# Substitutions in an antibody Fv against ribosomal protein L24

The target was 50S ribosomal protein L24 from Flavobacteriales, or possibly one domain of it: MSTIIIGNIHENIKCESFKDPETGRIRVRPLKGQGLPTNLLIECSSKERMAHLEGTKFITENVKVCKKTDGRVYLRAKDQKITKIM

The starting Fv, numbered sequentially along each chain, was: VH: QVQLVESGGGVVRPGRSLRLSCAASGFLLSSYNMNWVRQAPGKGLEWVAYISDDSKNIYYRDSVKGRFTISRDDSKNTLYLQMNSLRTEDTAVYYCARKNYAVLGLVYVESGLDVWGLGTTVTVSS VL: DIVMTQSPLSLSVTPGEPASISCRSSQSLVNSYGVNMLDWYLQKPGHSPQLLIYLASQRFSGVPDRFSGSGSGTEYTLKISRVEAEDVGVYYCMQSLQWPLTFGQGTKLEIK

Modelled complex:
Amino acid sequence: MSTIIIGNIHENIKCESFKDPETGRIRVRPLKGQGLPTNLLIECSSKERMAHLEGTKFITENVKVCKKTDGRVYLRAKDQKITKIM
Amino acid sequence: QVQLVESGGGVVRPGRSLRLSCAASGFLLSSYNMNWVRQAPGKGLEWVAYISDDSKNIYYRDSVKGRFTISRDDSKNTLYLQMNSLRTEDTAVYYCARKNYAVLGLVYVESGLDVWGLGTTVTVSS
Amino acid sequence: DIVMTQSPLSLSVTPGEPASISCRSSQSLVNSYGVNMLDWYLQKPGHSPQLLIYLASQRFSGVPDRFSGSGSGTEYTLKISRVEAEDVGVYYCMQSLQWPLTFGQGTKLEIK
Repeated sequence: MSTIIIGNIHENIKCESFKDPETGRIRVRPLKGQGLPTNLLIECSSKERMAHLEGTKFITENVKVCKKTDGRVYLRAKDQKITKIM
Repeated sequence: QVQLVESGGGVVRPGRSLRLSCAASGFLLSSYNMNWVRQAPGKGLEWVAYISDDSKNIYYRDSVKGRFTISRDDSKNTLYLQMNSLRTEDTAVYYCARKNYAVLGLVYVESGLDVWGLGTTVTVSS
Repeated sequence: DIVMTQSPLSLSVTPGEPASISCRSSQSLVNSYGVNMLDWYLQKPGHSPQLLIYLASQRFSGVPDRFSGSGSGTEYTLKISRVEAEDVGVYYCMQSLQWPLTFGQGTKLEIK
């Protein structure tokens, strides 16, 4: 069973945009196979994630495992930055 | 509304095959670790198979290993269980179930089976 | 395989009275981060199972606070402070520490 520590930093995480079926909003999630649950959303620049088609792939310099005040766990991209890769 | 619905159960003779489907709605199946759990008539719950959200980890109970295959089709938001070489002891209601993550202190870890399907009945009899 | 043993296997309770169900594992369910990898489920008559308690003591969303879980290591307890008619069914513990995942044999709760 996989376990992640809140506050840890994960380097060079690849991710993708998708349409959240609950809210209809474009969100970003880590790609499979990087040791991160794919249901953790990546907090990043809304300008950059909205500038591309749904399903666009990006890379982050790193992400930090964070917890919101309401208890939800998410990933924070360094400098809010995602960079398109394909 | 989050939901799981199984289908594909039926009555078959030993040695035959069935393919169970589990259709997810209200969430992206590809983002979750998924399980099959079965319950023989009048008996308790028995775990059958697991597939992780990243598809790197797949596990089976020993009695079905080599005969059953868990898989998914992300484009159809559907989980499958291919059941070959069926035996009378495979007779059960089969549930698909979603395993989620939870926070405890600073730890984010896999936890309970938080969404269950309605079940589909498989009967293997001669 | 980790064997999960529940007791009692059957429990008859007067409405408004407490109930206690225990679950014992053949080895510790504590993971390398100190988390108890044990869940509790209720299967009401004619229904699919539903999650009650995860990680030994955490109540799942929507579960009434009369349900509580406790324990560590190899001994775990589910308590219902005041049993109601809607609580009837079969209660299962399950361990998620190692493969294969295993359930207890179940505890049937009935109203006297």

All structures and changes in binding described here were computed, and none was measured.

1. The first variant made heavy Y101L/E110S in the starting design, which served as the incumbent, or best design so far. In CDR-H3, heavy Tyr101 had hydrogen-bonded to target Ser2 and rested on Pro37, while heavy Glu110 lay against target Met1. According to the prediction, the pair made the binder far worse at holding the target. The variant could not be placed reliably, so its contacts were unknown. Losing the aromatic ring may have mattered, but the two substitutions were not separated.

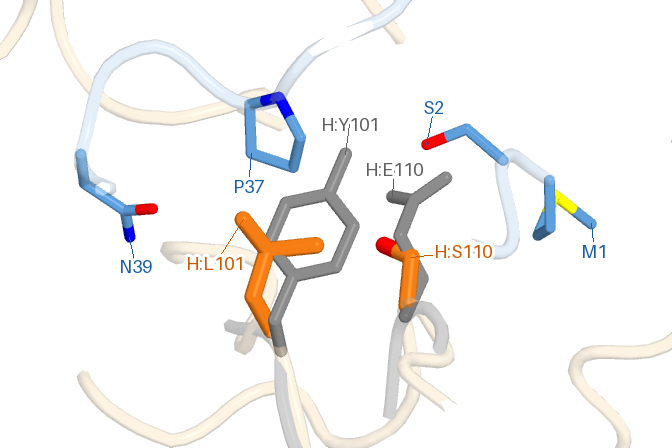
Heavy Y101L/E110S laid onto the earlier pose, with old side chains gray, new ones orange, and target Met1, Ser2, Pro37 and Asn39 blue. Dashes in these pictures mark polar contacts in a single prediction; the text counts only contacts that most of the models share.

2. Heavy G26W put a large ring in CDR-H1, where glycine had only grazed target Glu22. The variant's predicted binding paralleled the incumbent's, and it was not kept. The tryptophan merely brushed target Pro21 and Glu22, probably burying too little surface to help. Elsewhere, hydrogen bonds appeared to target Asn39 and Lys67, and heavy Tyr108 left target Pro37.

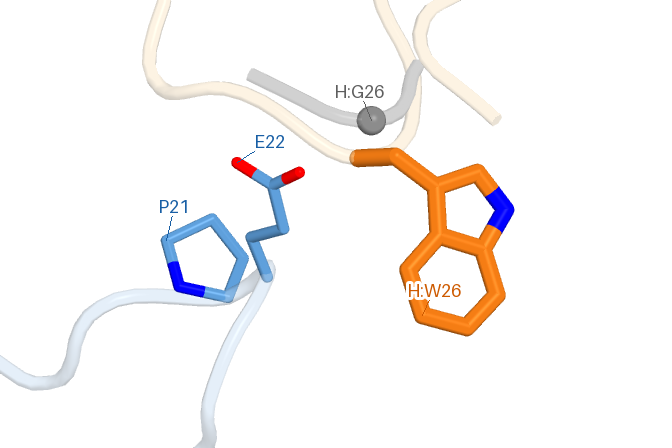
Heavy G26W beside target Pro21 and Glu22.

3. Heavy S55D/Y101N/G105S changed a serine with no lasting contact, the tyrosine on target Ser2 and Pro37, and a glycine skimming target Ile6 and Lys67. The computed effect on binding was strongly unfavorable. No dependable pose emerged. Heavy Tyr101 had again given way to a smaller side chain, which suggested that its bulk was useful, although the accompanying substitutions could have contributed.

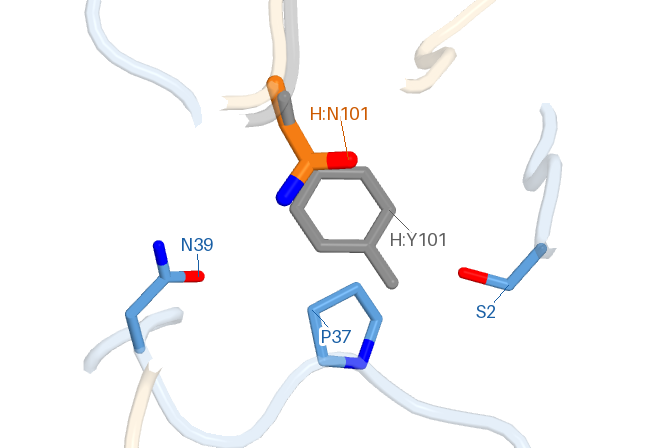
Heavy Y101N with target Ser2, Pro37 and Asn39.

4. Heavy Y32A/D54R removed a ring lightly touching target Asn39 and reversed a charge lying against target Lys32. In the model, the pair appeared neutral for binding. Heavy Ala32 made no steady contact, and heavy Arg54 only skirted target Lys32 and Thr38. The salt bridge from heavy Asp74 to target Lys32 disappeared, as did hydrogen bonds to target Lys32 and Ser2, so these links may have contributed little.

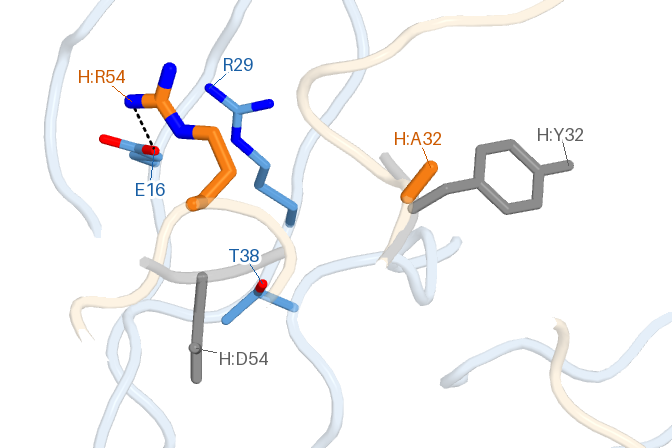
Heavy Y32A/D54R, with the old binder laid onto the new pose, near target Glu16, Arg29 and Thr38.

5. Heavy D54R/V109N came with light Q98T. Heavy Asp54 had leaned on target Lys32 and heavy Val109 on target Thr3, while light Gln98 had no stable partner. The prediction left the binder no better or worse at holding the target. Heavy Arg54 stayed against Lys32, and heavy Asn109 added a hydrogen bond to Thr3. Contacts lost elsewhere with target Ser2, Ile6 and Lys32 may have offset that bond.

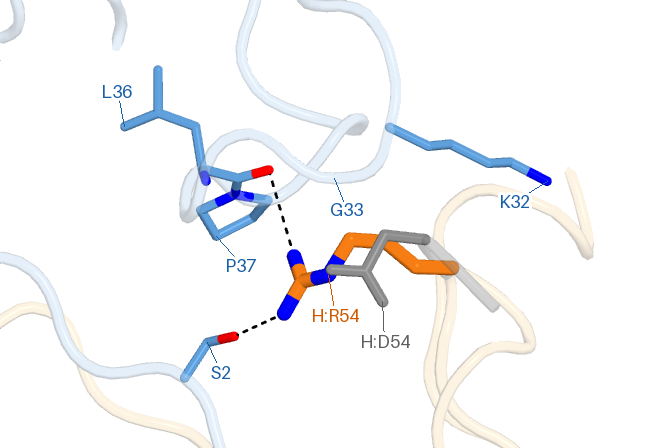
Heavy D54R with target Lys32, Gly33, Leu36 and Pro37.

6. Heavy Y32F/Y108L was combined with light Y33F. Heavy Tyr32 had brushed target Asn39, and light Tyr33 had covered target Thr3 and Ile5. Heavy Tyr108 had paired its backbone with target Ile4 and nestled among Ile4, Pro37, Leu40 and Val73. In predicted binding, the variant underperformed the incumbent. Its placement was too uncertain for contacts to explain the decline.

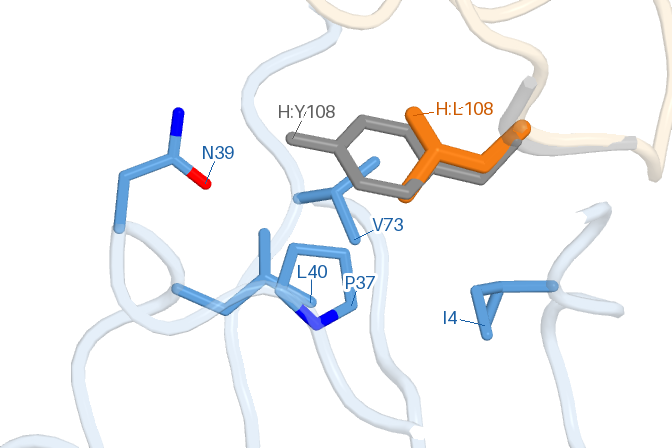
Heavy Y108L among target Ile4, Pro37, Leu40 and Val73.

7. Heavy D53E/V107I/Y108L put the same leucine in different company. Heavy Asp53 had hydrogen-bonded to target Lys32 and Thr38, and heavy Val107 had lightly touched target Thr3, Ile4 and Ile5. The set had essentially no effect on computed binding. Heavy Leu108 kept the backbone bond and the contacts with target Ile4, Leu40 and Val73, while heavy Ile107 stayed peripheral. Heavy Glu53 retained its bonds and pressed against target Pro37 and Thr38. Leucine thus seemed tolerable on this hydrophobic patch, though the glutamate may have masked a cost.

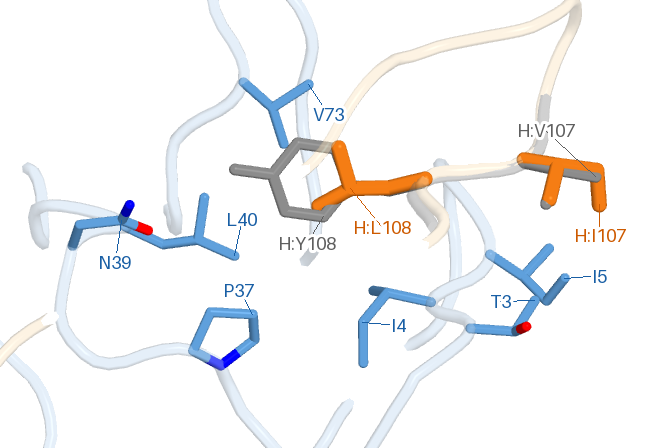
Heavy V107I/Y108L with target Thr3, Ile4, Ile5, Leu40 and Val73.

8. Heavy G26W/S30D/S31A altered CDR-H1. Heavy Gly26 had grazed target Glu22, heavy Ser30 had just reached target Arg29, Lys32 and Thr38, and heavy Ser31 had rested on target Asn39. In the calculation, the set appeared to boost binding greatly, and it became the incumbent. Heavy Asp30 formed a salt bridge with target Arg29 and a backbone hydrogen bond to Lys32. Heavy Ala31 stayed on Asn39, and heavy Trp26 remained marginal. Heavy Asn100 and Gly105 gained bonds to target Asn39 and Lys67, but G26W alone had produced those without benefit. A negative charge beside basic target residues was the likeliest explanation, although this variant did not isolate it.

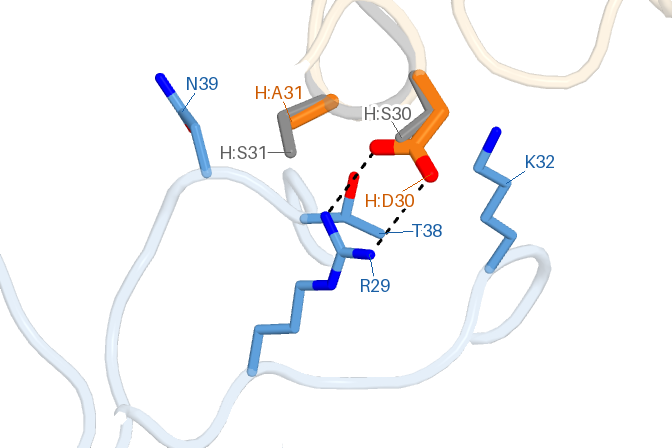
Heavy S30D/S31A with target Arg29, Lys32, Thr38 and Asn39.

9. Heavy D30Q and light Y33V replaced the aspartate bridging to target Arg29 and the tyrosine lying over target Thr3 and Ile5. According to the prediction, they made the binder much worse at holding the target. Heavy Gln30 offered Arg29 a hydrogen bond in place of the salt bridge, and light Val33 scarcely reached Thr3. Contacts with target Asn39 also rearranged. Either the lost charge or the lost ring could have been responsible.

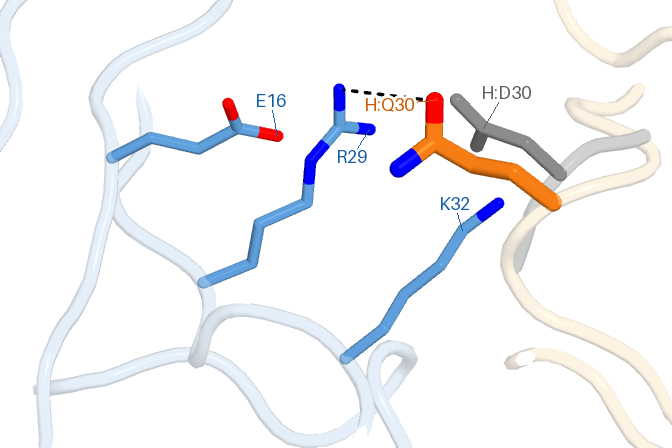
Heavy D30Q near target Glu16, Arg29 and Lys32.

10. Heavy L28Y/V107A enlarged a leucine seated on target Phe18 and Pro21 and shortened the valine skimming target Thr3, Ile4 and Ile5. The variant's modelled binding fell far short of the incumbent's. Yet heavy Tyr28 kept the leucine's partners and added a hydrogen bond to the backbone of target Lys19, while heavy Ala107 touched what valine had. The contacts did not explain the loss, and an added hydrogen bond was evidently no guarantee of improvement.

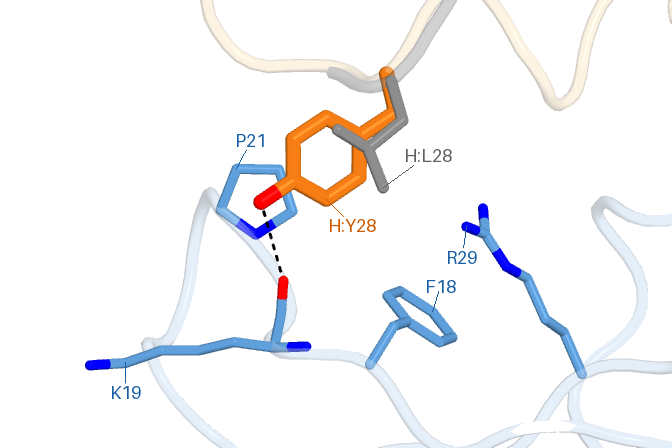
Heavy L28Y with target Phe18, Lys19 and Pro21.

11. Heavy D30Q, now alone, removed the charge facing target Arg29. Its predicted effect on binding was strongly unfavorable. Glutamine hydrogen-bonded to Arg29 and, through its backbone, to target Thr38, but the salt bridge and the backbone bond to target Lys32 were gone. Heavy Asp53 also lost a bond to Thr38, and heavy Val103 eased off target Ile6. This substitution sufficed for a large loss, supporting the inference that the site favored a carboxylate over a neutral polar group.

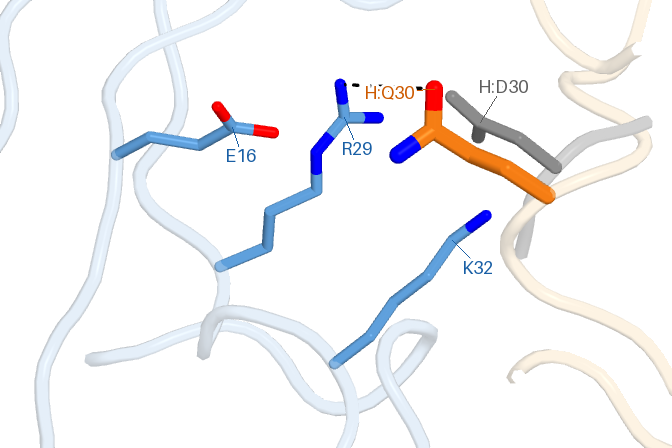
Heavy D30Q with target Glu16, Arg29 and Lys32.

12. Heavy V103A trimmed a CDR-H3 valine that had pressed against target Ile6, Lys67 and Val73. In the model, it appeared to boost binding, and it was carried forward. Alanine made only glancing contact with those residues and target Gly71. Since less contact gave a better result, the branched valine may have crowded this surface or constrained the loop.

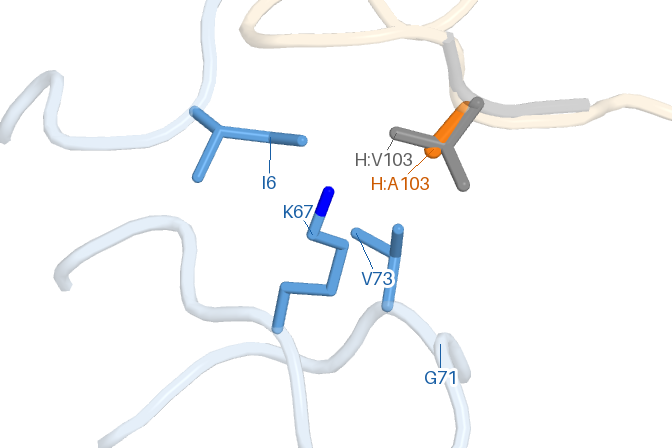
Heavy V103A with target Ile6, Lys67, Gly71 and Val73.

13. Heavy A102G and light Q58E changed residues in CDR-H3 and CDR-L2 that had no persistent contact with the target. The pair was predicted to make the binder better at holding it, and both joined the incumbent. Neither new residue engaged the target, while heavy Gly105 lost its bond to target Lys67 and heavy Val109 its seat on target Thr3. The contacts did not account for the gain. Greater loop freedom or longer-range charge attraction remained conjectures.

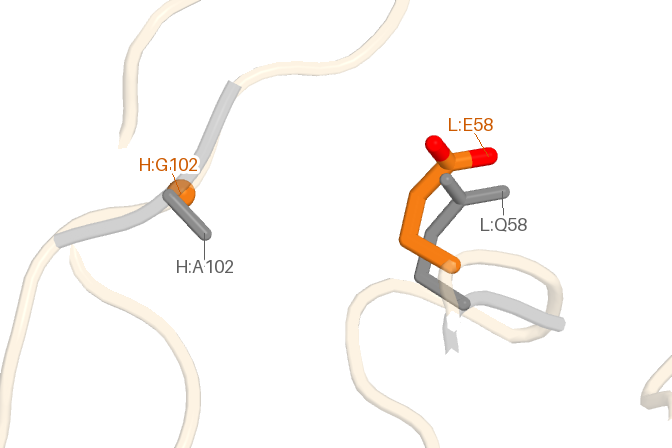
Heavy A102G and light Q58E, with no target residue close enough to be drawn.

14. Heavy Y101W/G105L came with light L101E. Heavy Tyr101 had lain on target Pro37, heavy Gly105 had brushed target Ile6 and Lys67, and light Leu101 by now had no steady partner. Predicted binding paralleled the incumbent's, and the variant was set aside. Heavy Trp101 still covered Pro37, heavy Leu105 grazed Ile6, and light Glu101 stayed unengaged. Packing gained on target Thr3 and Glu22 accompanied a lost bond to Asn39. Another aromatic ring apparently could serve against the proline.

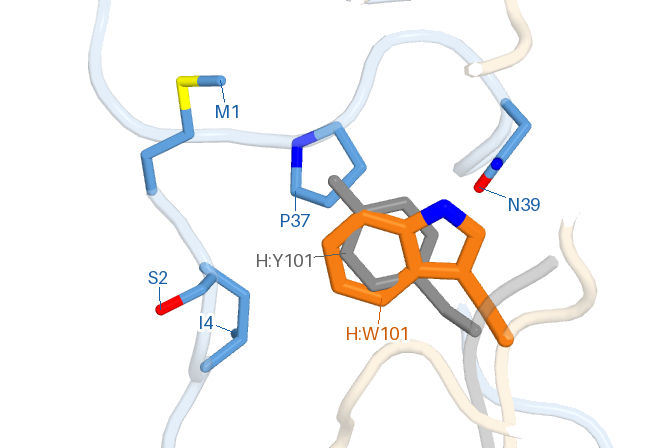
Heavy Y101W with target Ser2, Ile4, Pro37 and Asn39.

15. Heavy L106N replaced a leucine that had both packed against target Ile6 and paired with its backbone. There was no appreciable effect on computed binding. Asparagine gave up the packing but kept the backbone bond, and heavy Gly105 regained its bond to target Lys67. The main chain probably mattered more here than the side chain.

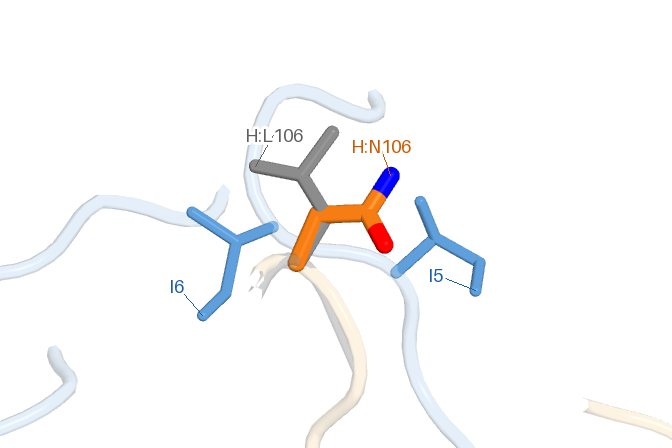
Heavy L106N beside target Ile5 and Ile6.

16. Heavy Y108F and light S96I removed the hydroxyl from the ring on target Ile4, Leu40 and Val73 and enlarged a serine with no regular contact. In the calculation, the pair appeared neutral for binding. Heavy Phe108 preserved both the packing and the backbone bond to Ile4, while light Ile96 just reached target Met1. The hydroxyl seemed dispensable, as would suit a nonpolar patch.

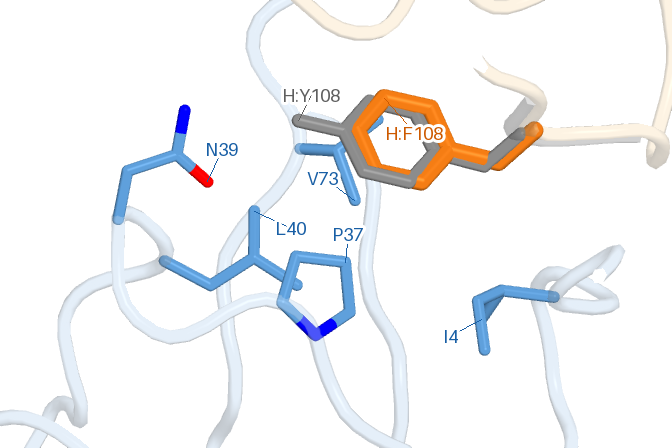
Heavy Y108F among target Ile4, Pro37, Leu40 and Val73.

17. Heavy W26G/A31S/A103V restored three starting residues. Heavy Trp26 had skimmed target Pro21 and Glu22, heavy Ala31 had sat on target Asn39, and heavy Ala103 had lightly met target Ile6, Lys67 and Val73. According to the prediction, the reversions made the binder worse at holding the target. Heavy Gly26 stayed marginal, heavy Ser31 added a hydrogen bond to target Arg29, and heavy Val103 resumed its closer packing. The decline agreed with the earlier preference for alanine at heavy 103, though the other reversions may have shared in it.

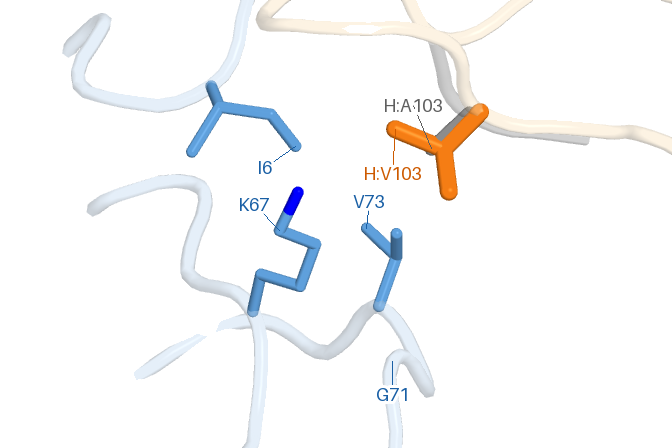
Heavy A103V with target Ile6, Lys67, Gly71 and Val73.

18. Heavy Y101R/Y108V replaced the ring on target Pro37 and the ring on target Ile4, Leu40 and Val73. The variant's predicted binding underperformed the incumbent's. Heavy Arg101 stayed on Pro37 and bonded to the backbone of target Ser2. Heavy Val108 kept its backbone bond and touched target Ile4, Ile6 and Val73, but no longer Leu40. Valine may have been too short, or arginine a poor stand-in for a ring.

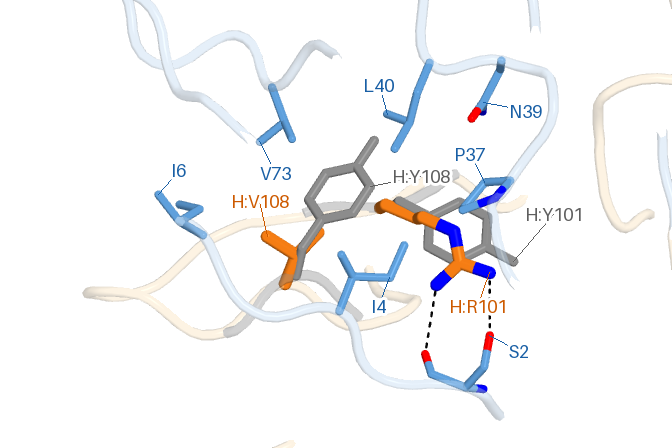
Heavy Y101R/Y108V with target Ser2, Ile4, Ile6, Pro37, Leu40 and Val73.

The best design overall was variant 13, which carried heavy G26W/S30D/S31A/A102G/V103A and light Q58E. It was predicted to bind far better than the starting design, and its interface was modelled with confidence.

Its sequence was: VH: QVQLVESGGGVVRPGRSLRLSCAASWFLLDAYNMNWVRQAPGKGLEWVAYISDDSKNIYYRDSVKGRFTISRDDSKNTLYLQMNSLRTEDTAVYYCARKNYGALGLVYVESGLDVWGLGTTVTVSS VL: DIVMTQSPLSLSVTPGEPASISCRSSQSLVNSYGVNMLDWYLQKPGHSPQLLIYLASERFSGVPDRFSGSGSGTEYTLKISRVEAEDVGVYYCMQSLQWPLTFGQGTKLEIK

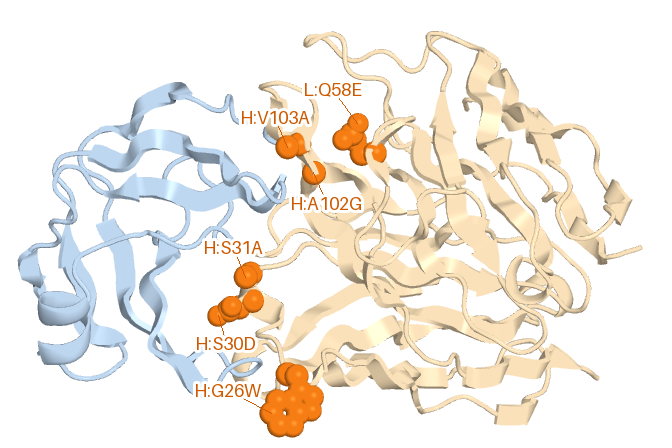
The final complex, with the target pale blue, the binder pale orange, and side chains that differ from the start as orange spheres.

The predictions favored an interface carried mainly by the heavy chain. The clearest preferences, each supported by a single substitution, were aspartate at heavy 30, opposite target Arg29, and a small alanine at heavy 103, beside target Ile6, Lys67 and Val73. Heavy Gly102 and light Glu58 were favored as a pair, for no visible reason.

In the modelled complex, heavy 106 and 108 paired their backbones with target Ile6 and Ile4. Heavy 108 appeared to suit a sizeable hydrophobic side chain reaching target Leu40, with tyrosine and phenylalanine comparable and leucine less certain. Heavy 101 fared best with an aromatic ring on target Pro37. Heavy Ala31, Tyr32 and Asn100 gathered around target Asn39, and the backbone of heavy Asp53 bonded to target Lys32. Heavy Leu28, on target Phe18 and Pro21, and light Tyr33, on target Thr3 and Ile5, seemed prudent to keep, although neither was changed alone.

The predictions argued against neutralizing heavy 30, restoring valine at heavy 103 and, more tentatively, removing the ring at heavy 101. They gave little reason to add hydrogen bonds or peripheral bulk for their own sake.